Biochemist: A tryptophan sits on a strand in the binding site of our target, small ribosomal subunit protein bS6 from Azobacteroides pseudotrichonymphae genomovar. CFP2.

The target reads: MNNYEAVFILTPVLSDEQVKETVNKFKDILIAEEAEIINEENWGLRKLSYPIQRKTTGFYFLLEFKSDSTIISKLETQFRRDEKVLRFLTFRQNKVFMEYALKRRNKLKETK

The starting 83-residue minibinder reads: SEERDRRIVAYLEGRIASLADESKTASRAEKREIAEKIIILLGIAEDIAREDPARYRRAREEARRLYEQRDYDGAVRAGERAL

Folding the sequences together gives this model.
Amino acid sequence: MNNYEAVFILTPVLSDEQVKETVNKFKDILIAEEAEIINEENWGLRKLSYPIQRKTTGFYFLLEFKSDSTIISKLETQFRRDEKVLRFLTFRQNKVFMEYALKRRNKLKETK
Amino acid sequence: SEERDRRIVAYLEGRIASLADESKTASRAEKREIAEKIIILLGIAEDIAREDPARYRRAREEARRLYEQRDYDGAVRAGERAL
């Protein structure tokens, strides 16, 4: 069991309800494979650094979940098959990431 | 909000650092995948960062150039320089 994260970008040509349905679909896939959803972040509609499928914006989401490593290939297959997903990335969480993020957050607090 | 965007950027930087660490013991095929992820993460950081987004753009452009030359270690190092 490891902590994993998925960042994915959805096509801007979706209603708010369609975005919610799509995110819930991927959460349901993870839950069906016995993953534990730890965190969900809606990063909002953002411009892309370069066009993807002729789109210049997209809805950004982060899911953080705990699972067996075998789920990752299954999740990525479902991302690839869904035409609403412009891009996705998956990561395994490790100590370097945790230490760096914590130090940066603490530094921001100190600079008030 | 600005605070939320700063936290997102901190997360993205941590992800880049973590991938760079992973690359040290990775196969060439894995290094290619890691470099590609770093390039994408730099682009996301460029779009979200409120402080000096150009540093992420410069790193992304250099990393992409090295990636296209199949210099995956160079691409990873270029990404780290944004941190």

How do they meet?

Structural biologist: Binder helices 1 and 2 lie across the target's strands, both touching that tryptophan, W43. All structures and binding effects here are computed predictions, not bench measurements.

Biochemist: Round one pairs D5→N in helix 1 with L41→M in helix 2. Does the binder gain or lose affinity?

Structural biologist: It loses a great deal of predicted affinity. D5's salt bridge to target R46 becomes a hydrogen bond, while methionine, like leucine, rests against target L89 and F91. The missing charge may matter, but either swap could be responsible.

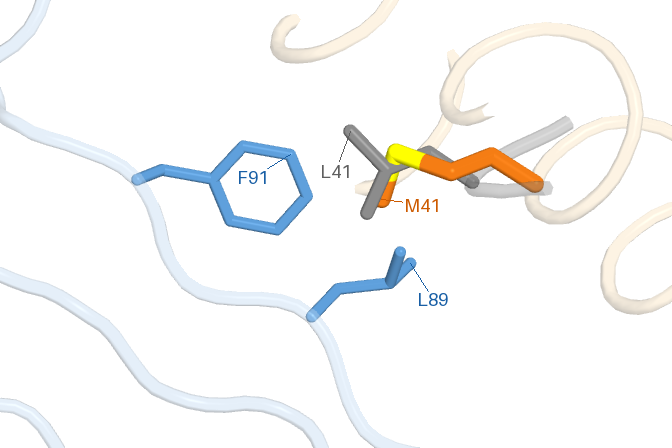
L41→M beside target L89 and F91, with the old side chain gray, the new one orange and target residues blue. Dashes in these pictures mark polar contacts in a single prediction; the discussion ignores those that don't recur across predictions.

Biochemist: Do S27→N in a loop and I48→F in helix 2 improve or worsen binding?

Structural biologist: They improve predicted binding, and both enter the working design. Position 27 has no lasting target contact either way. Phenylalanine keeps isoleucine's contacts with target W43 and R46 and also reaches Y60. A ring spanning two aromatic residues is the likelier explanation, though this round cannot separate the swaps.

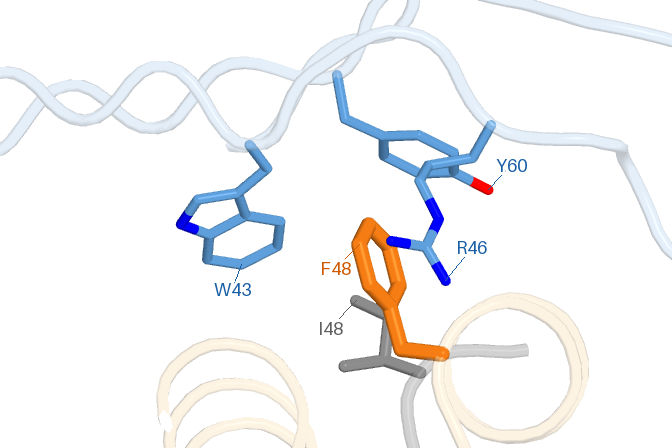
I48→F with target W43, R46 and Y60.

Biochemist: Should I8→L, in helix 1, go forward?

Structural biologist: No, it is predicted to undermine binding. Both isomers lie against target W43, so the contacts don't explain the loss.

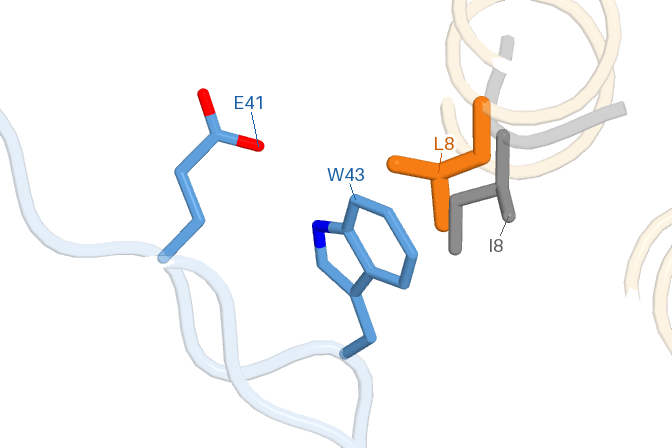
I8→L near target E41 and W43.

Biochemist: True or false: L12→Y, a turn further along, strengthens binding.

Structural biologist: False; modelled binding gets weaker. Tyrosine still touches target W43, but binder Y11 loses target V7 and W43, and binder S18 loses its hydrogen bond to target N94. Helix 2 gains contacts, yet the larger ring may crowd its neighbor.

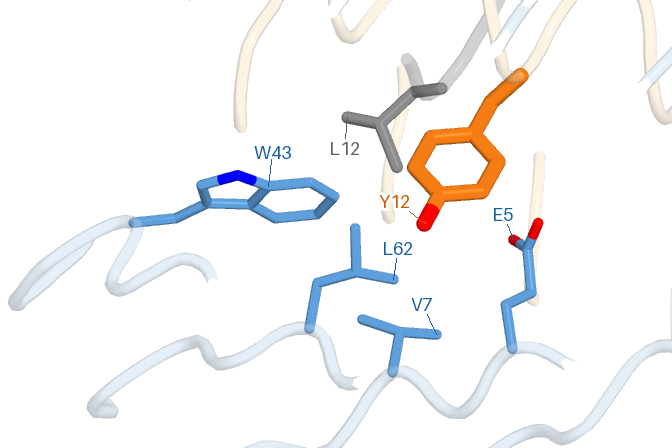
L12→Y among target E5, V7, W43 and L62.

Biochemist: Does D47→N, in helix 2, gain or lose affinity against the working design?

Structural biologist: It gains predicted affinity, so it stays. Asparagine keeps hydrogen bonds to target S49 and Y60, and bonds to the backbone of target K47 instead of that of S49. Unlike aspartate, its amide can donate hydrogen bonds, which may suit this stretch of backbone.

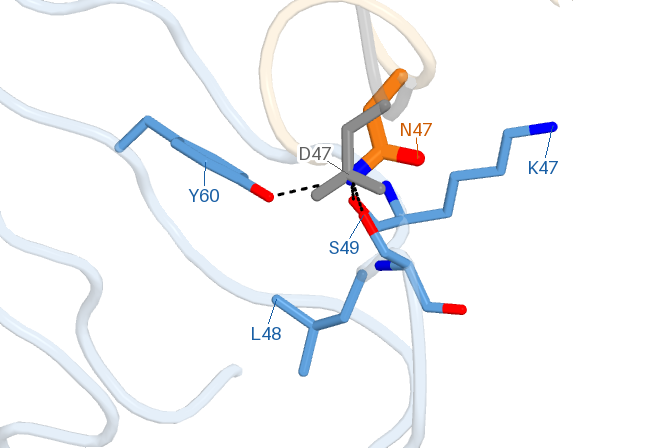
D47→N with target K47, L48, S49 and Y60.

Biochemist: Can you tell me whether N47→L improves or worsens binding?

Structural biologist: It worsens it in the prediction. Leucine still leans on target K47 and L48, but the hydrogen bonds disappear. A bulky, greasy group probably sits poorly among those polar partners.

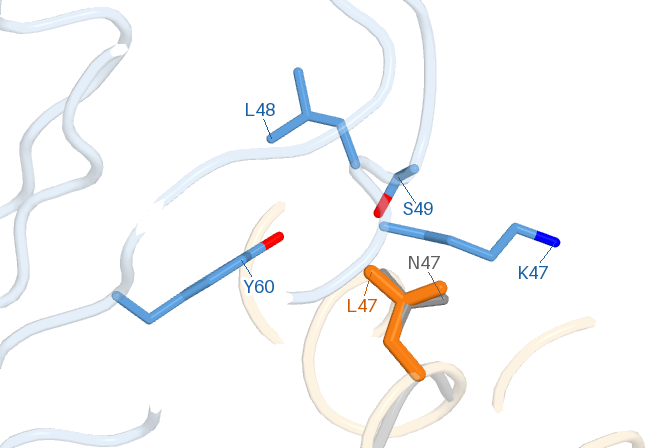
N47→L by target K47, L48, S49 and Y60, with the old binder laid onto the new pose.

Biochemist: Should Y11→F in helix 1, together with N47→A, be carried forward?

Structural biologist: They are optional; computed binding is about the same, and the working design stands. Phenylalanine gives up the hydrogen bond to target E5 and contact with V7, but picks up target F97 and R104. Alanine loses asparagine's hydrogen bonds and only grazes the target. Both swaps may be harmless, or their effects may cancel.

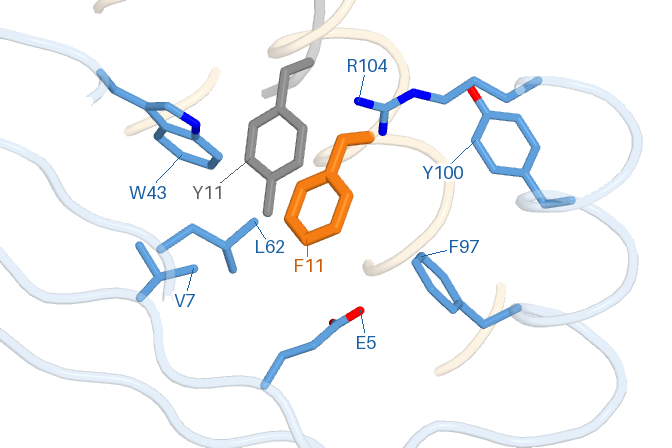
Y11→F among target E5, V7, W43, L62, F97, Y100 and R104.

Biochemist: True or false: D21→E in helix 1, plus F48→I, strengthens binding.

Structural biologist: False; predicted binding weakens. Glutamate reaches target V96, where aspartate has no stable contact. Isoleucine keeps target R46 but lets go of W43 and Y60, and binder N47 loses its bond to Y60. I suspect the missing ring, although two things change at once.

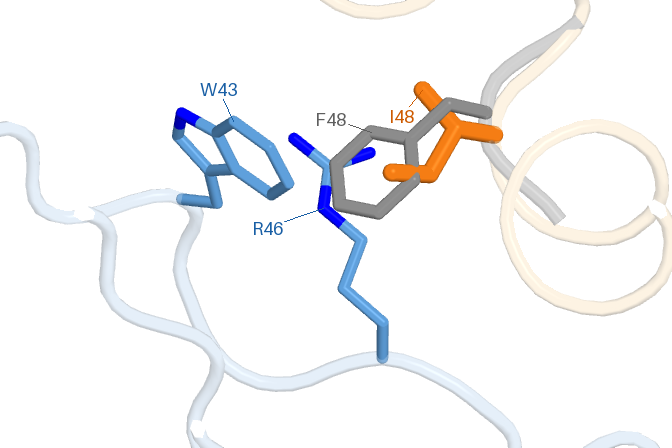
F48→I by target W43 and R46, with the old binder overlaid on the new pose.

Biochemist: Does the F48→D variant gain or lose affinity?

Structural biologist: It loses heavily in the prediction. Aspartate forms a salt bridge with target R46 but abandons W43 and Y60. A charge pair apparently cannot replace that aromatic packing.

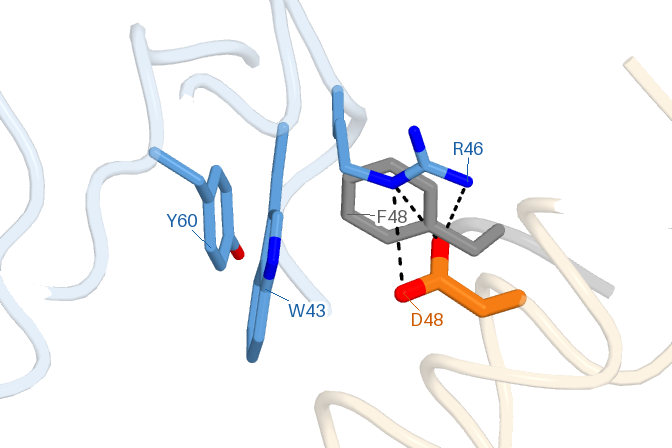
F48→D with target W43, R46 and Y60.

Biochemist: Do R4→Q and D21→E, both in helix 1, improve or worsen binding?

Structural biologist: Neither; the pair is predicted to be neutral and isn't kept. Arginine hydrogen-bonds to the backbone of target N42 and W43, which glutamine merely brushes. Removing a positive charge near target R46 may compensate. This time, neither residue at 21 holds a contact.

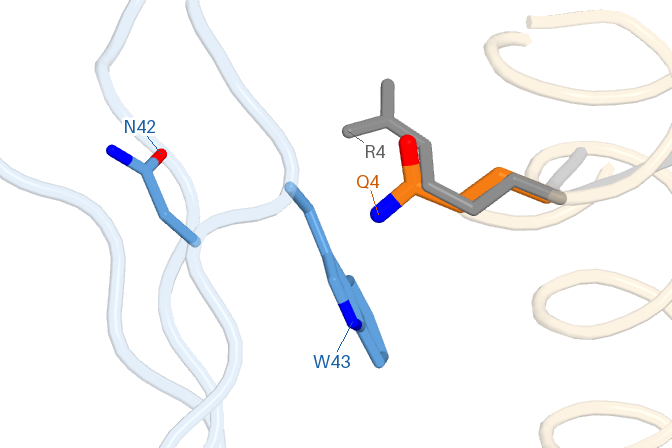
R4→Q by target N42 and W43, with the old binder superimposed on the new pose.

Biochemist: Should F48→I on its own go forward?

Structural biologist: No, it is expected to undermine binding. Contacts with target W43 and Y60 vanish again, as does binder N47's bond to Y60. With N27 still in the binder, this round isolates the phenylalanine's benefit.

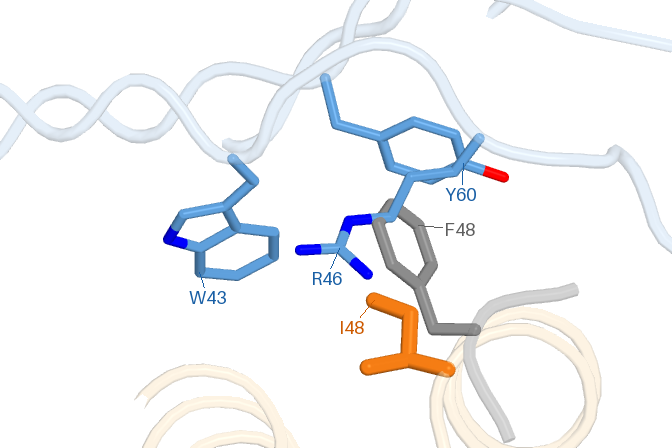
F48→I with target W43, R46 and Y60.

Biochemist: True or false: I8→L strengthens binding now that the working design carries N47.

Structural biologist: False; computed binding gets much weaker. Leucine still meets target W43, but binder Y11, K37 and G43 lose contacts with target L62, F91 and S49, respectively. Isoleucine's branching near the backbone may help seat the whole binder.

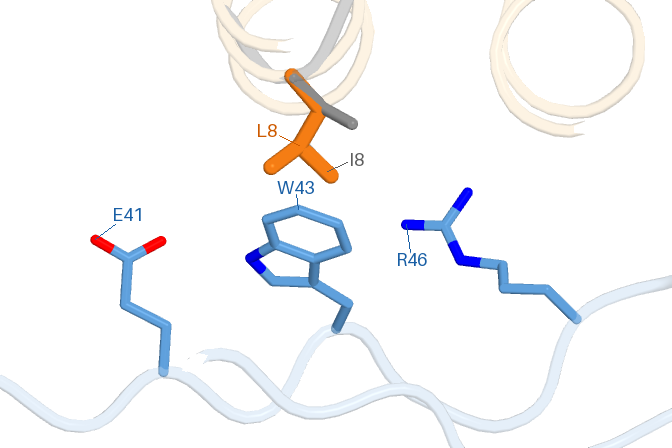
I8→L near target E41, W43 and R46, with the old binder laid onto the new pose.

Biochemist: Does G43→N, in helix 2, gain or lose affinity?

Structural biologist: It loses predicted affinity. Glycine's backbone hydrogen-bonds to target S49; asparagine also bonds to S49 and adds contact with target Y50. Those contacts offer no clear reason for the drop.

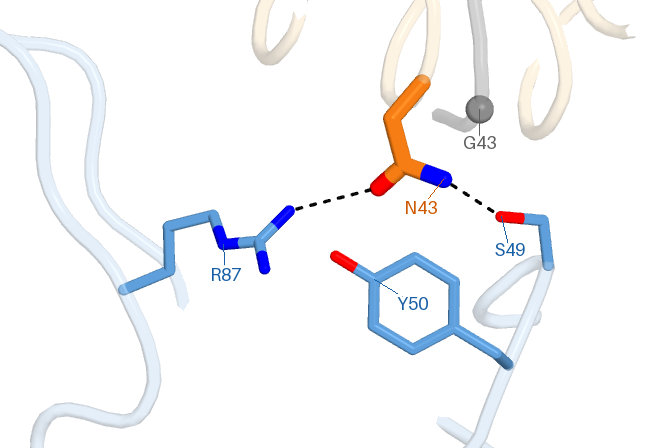
G43→N with target S49, Y50 and R87.

Biochemist: Does G14→A, in helix 1, improve or worsen binding?

Structural biologist: It improves modelled binding and joins the working design. Glycine makes no consistent contact, whereas alanine's methyl nestles against F97, Y100 and A101 on the target's helix. It plausibly fills a small hydrophobic gap, and alanine also favors helix formation.

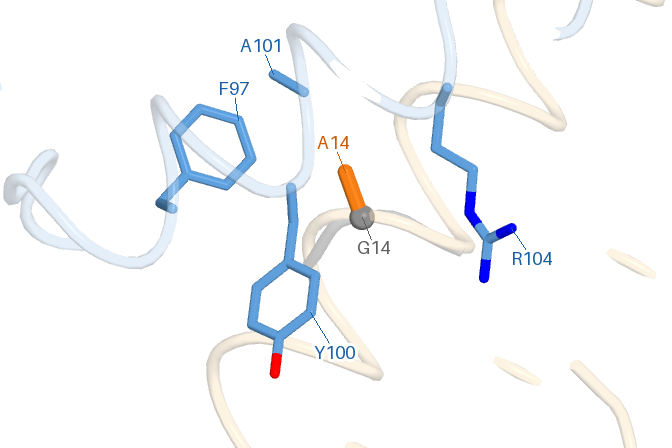
G14→A by target F97, Y100, A101 and R104, with the old binder overlaid on the new pose.

Biochemist: Should D5→H be taken forward?

Structural biologist: No, it lowers predicted binding. Histidine touches and hydrogen-bonds to target R46, but the salt bridge is gone. As with asparagine earlier, a mostly uncharged side chain seems a poorer partner for that arginine.

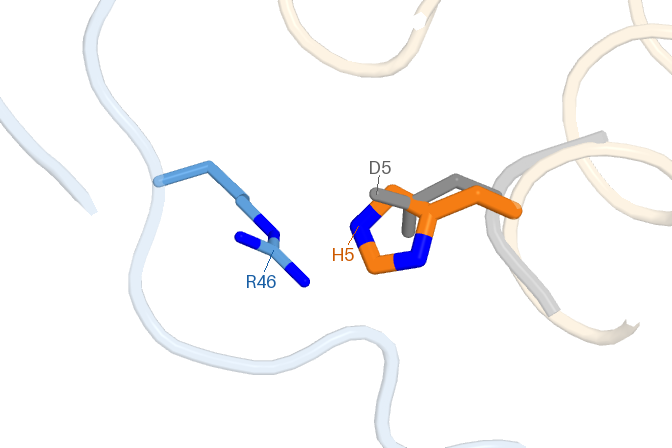
D5→H beside target R46.

Biochemist: True or false: S18→M in helix 1, with F48→E, strengthens binding.

Structural biologist: False; predicted binding falls sharply. Methionine keeps contact with target F97 and adds Q93 and N94, but loses serine's bond to F97's backbone. Glutamate pairs with target R46 while losing W43 and Y60. That resembles F48→D, so methionine's own effect remains unknown.

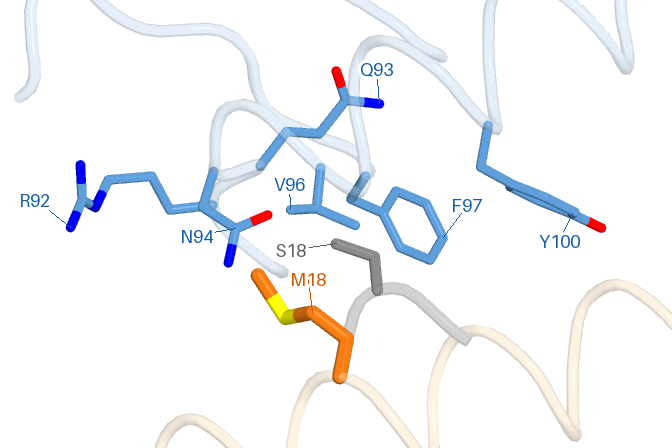
S18→M among target R92, Q93, N94, V96, F97 and Y100.

Biochemist: Which design comes out best overall?

Structural biologist: The one carrying G14→A, S27→N, D47→N and I48→F. It is predicted to bind far better than the start, with a confidently modelled interface.

It reads: SEERDRRIVAYLEARIASLADESKTANRAEKREIAEKIIILLGIAENFAREDPARYRRAREEARRLYEQRDYDGAVRAGERAL

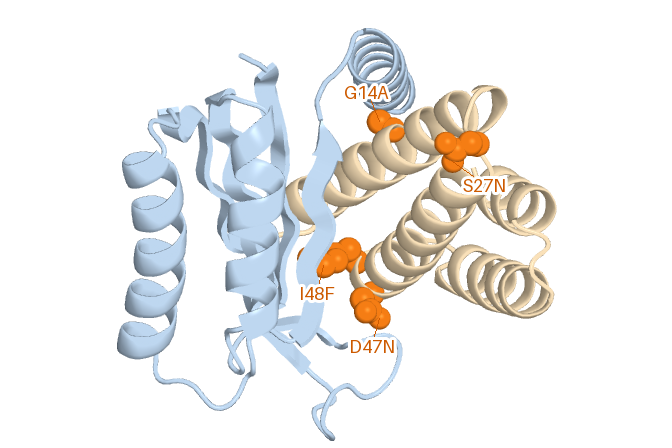
The final complex, with the target pale blue, the binder pale orange and side chains that differ from the start as orange spheres.

Biochemist: So what does this target want from a binder?

Structural biologist: The predictions favor phenylalanine at 48, spanning target W43, R46 and Y60, with isoleucine at 8 and leucine at 12 also against W43. They favor alanine at 14 against the target's helix, aspartate at 5 opposite target R46, and asparagine at 47 for hydrogen bonding, though alanine there is tolerated alongside Y11→F.

The modelled interface also has binder R15 pairing with target E5, and binder K37, I40 and L41 covering target L89, though no round tests these alone. The predictions argue against an acid or isoleucine at 48, leucine at 8 or 47, tyrosine at 12, asparagine in place of glycine at 43, and removing the negative charge at 5.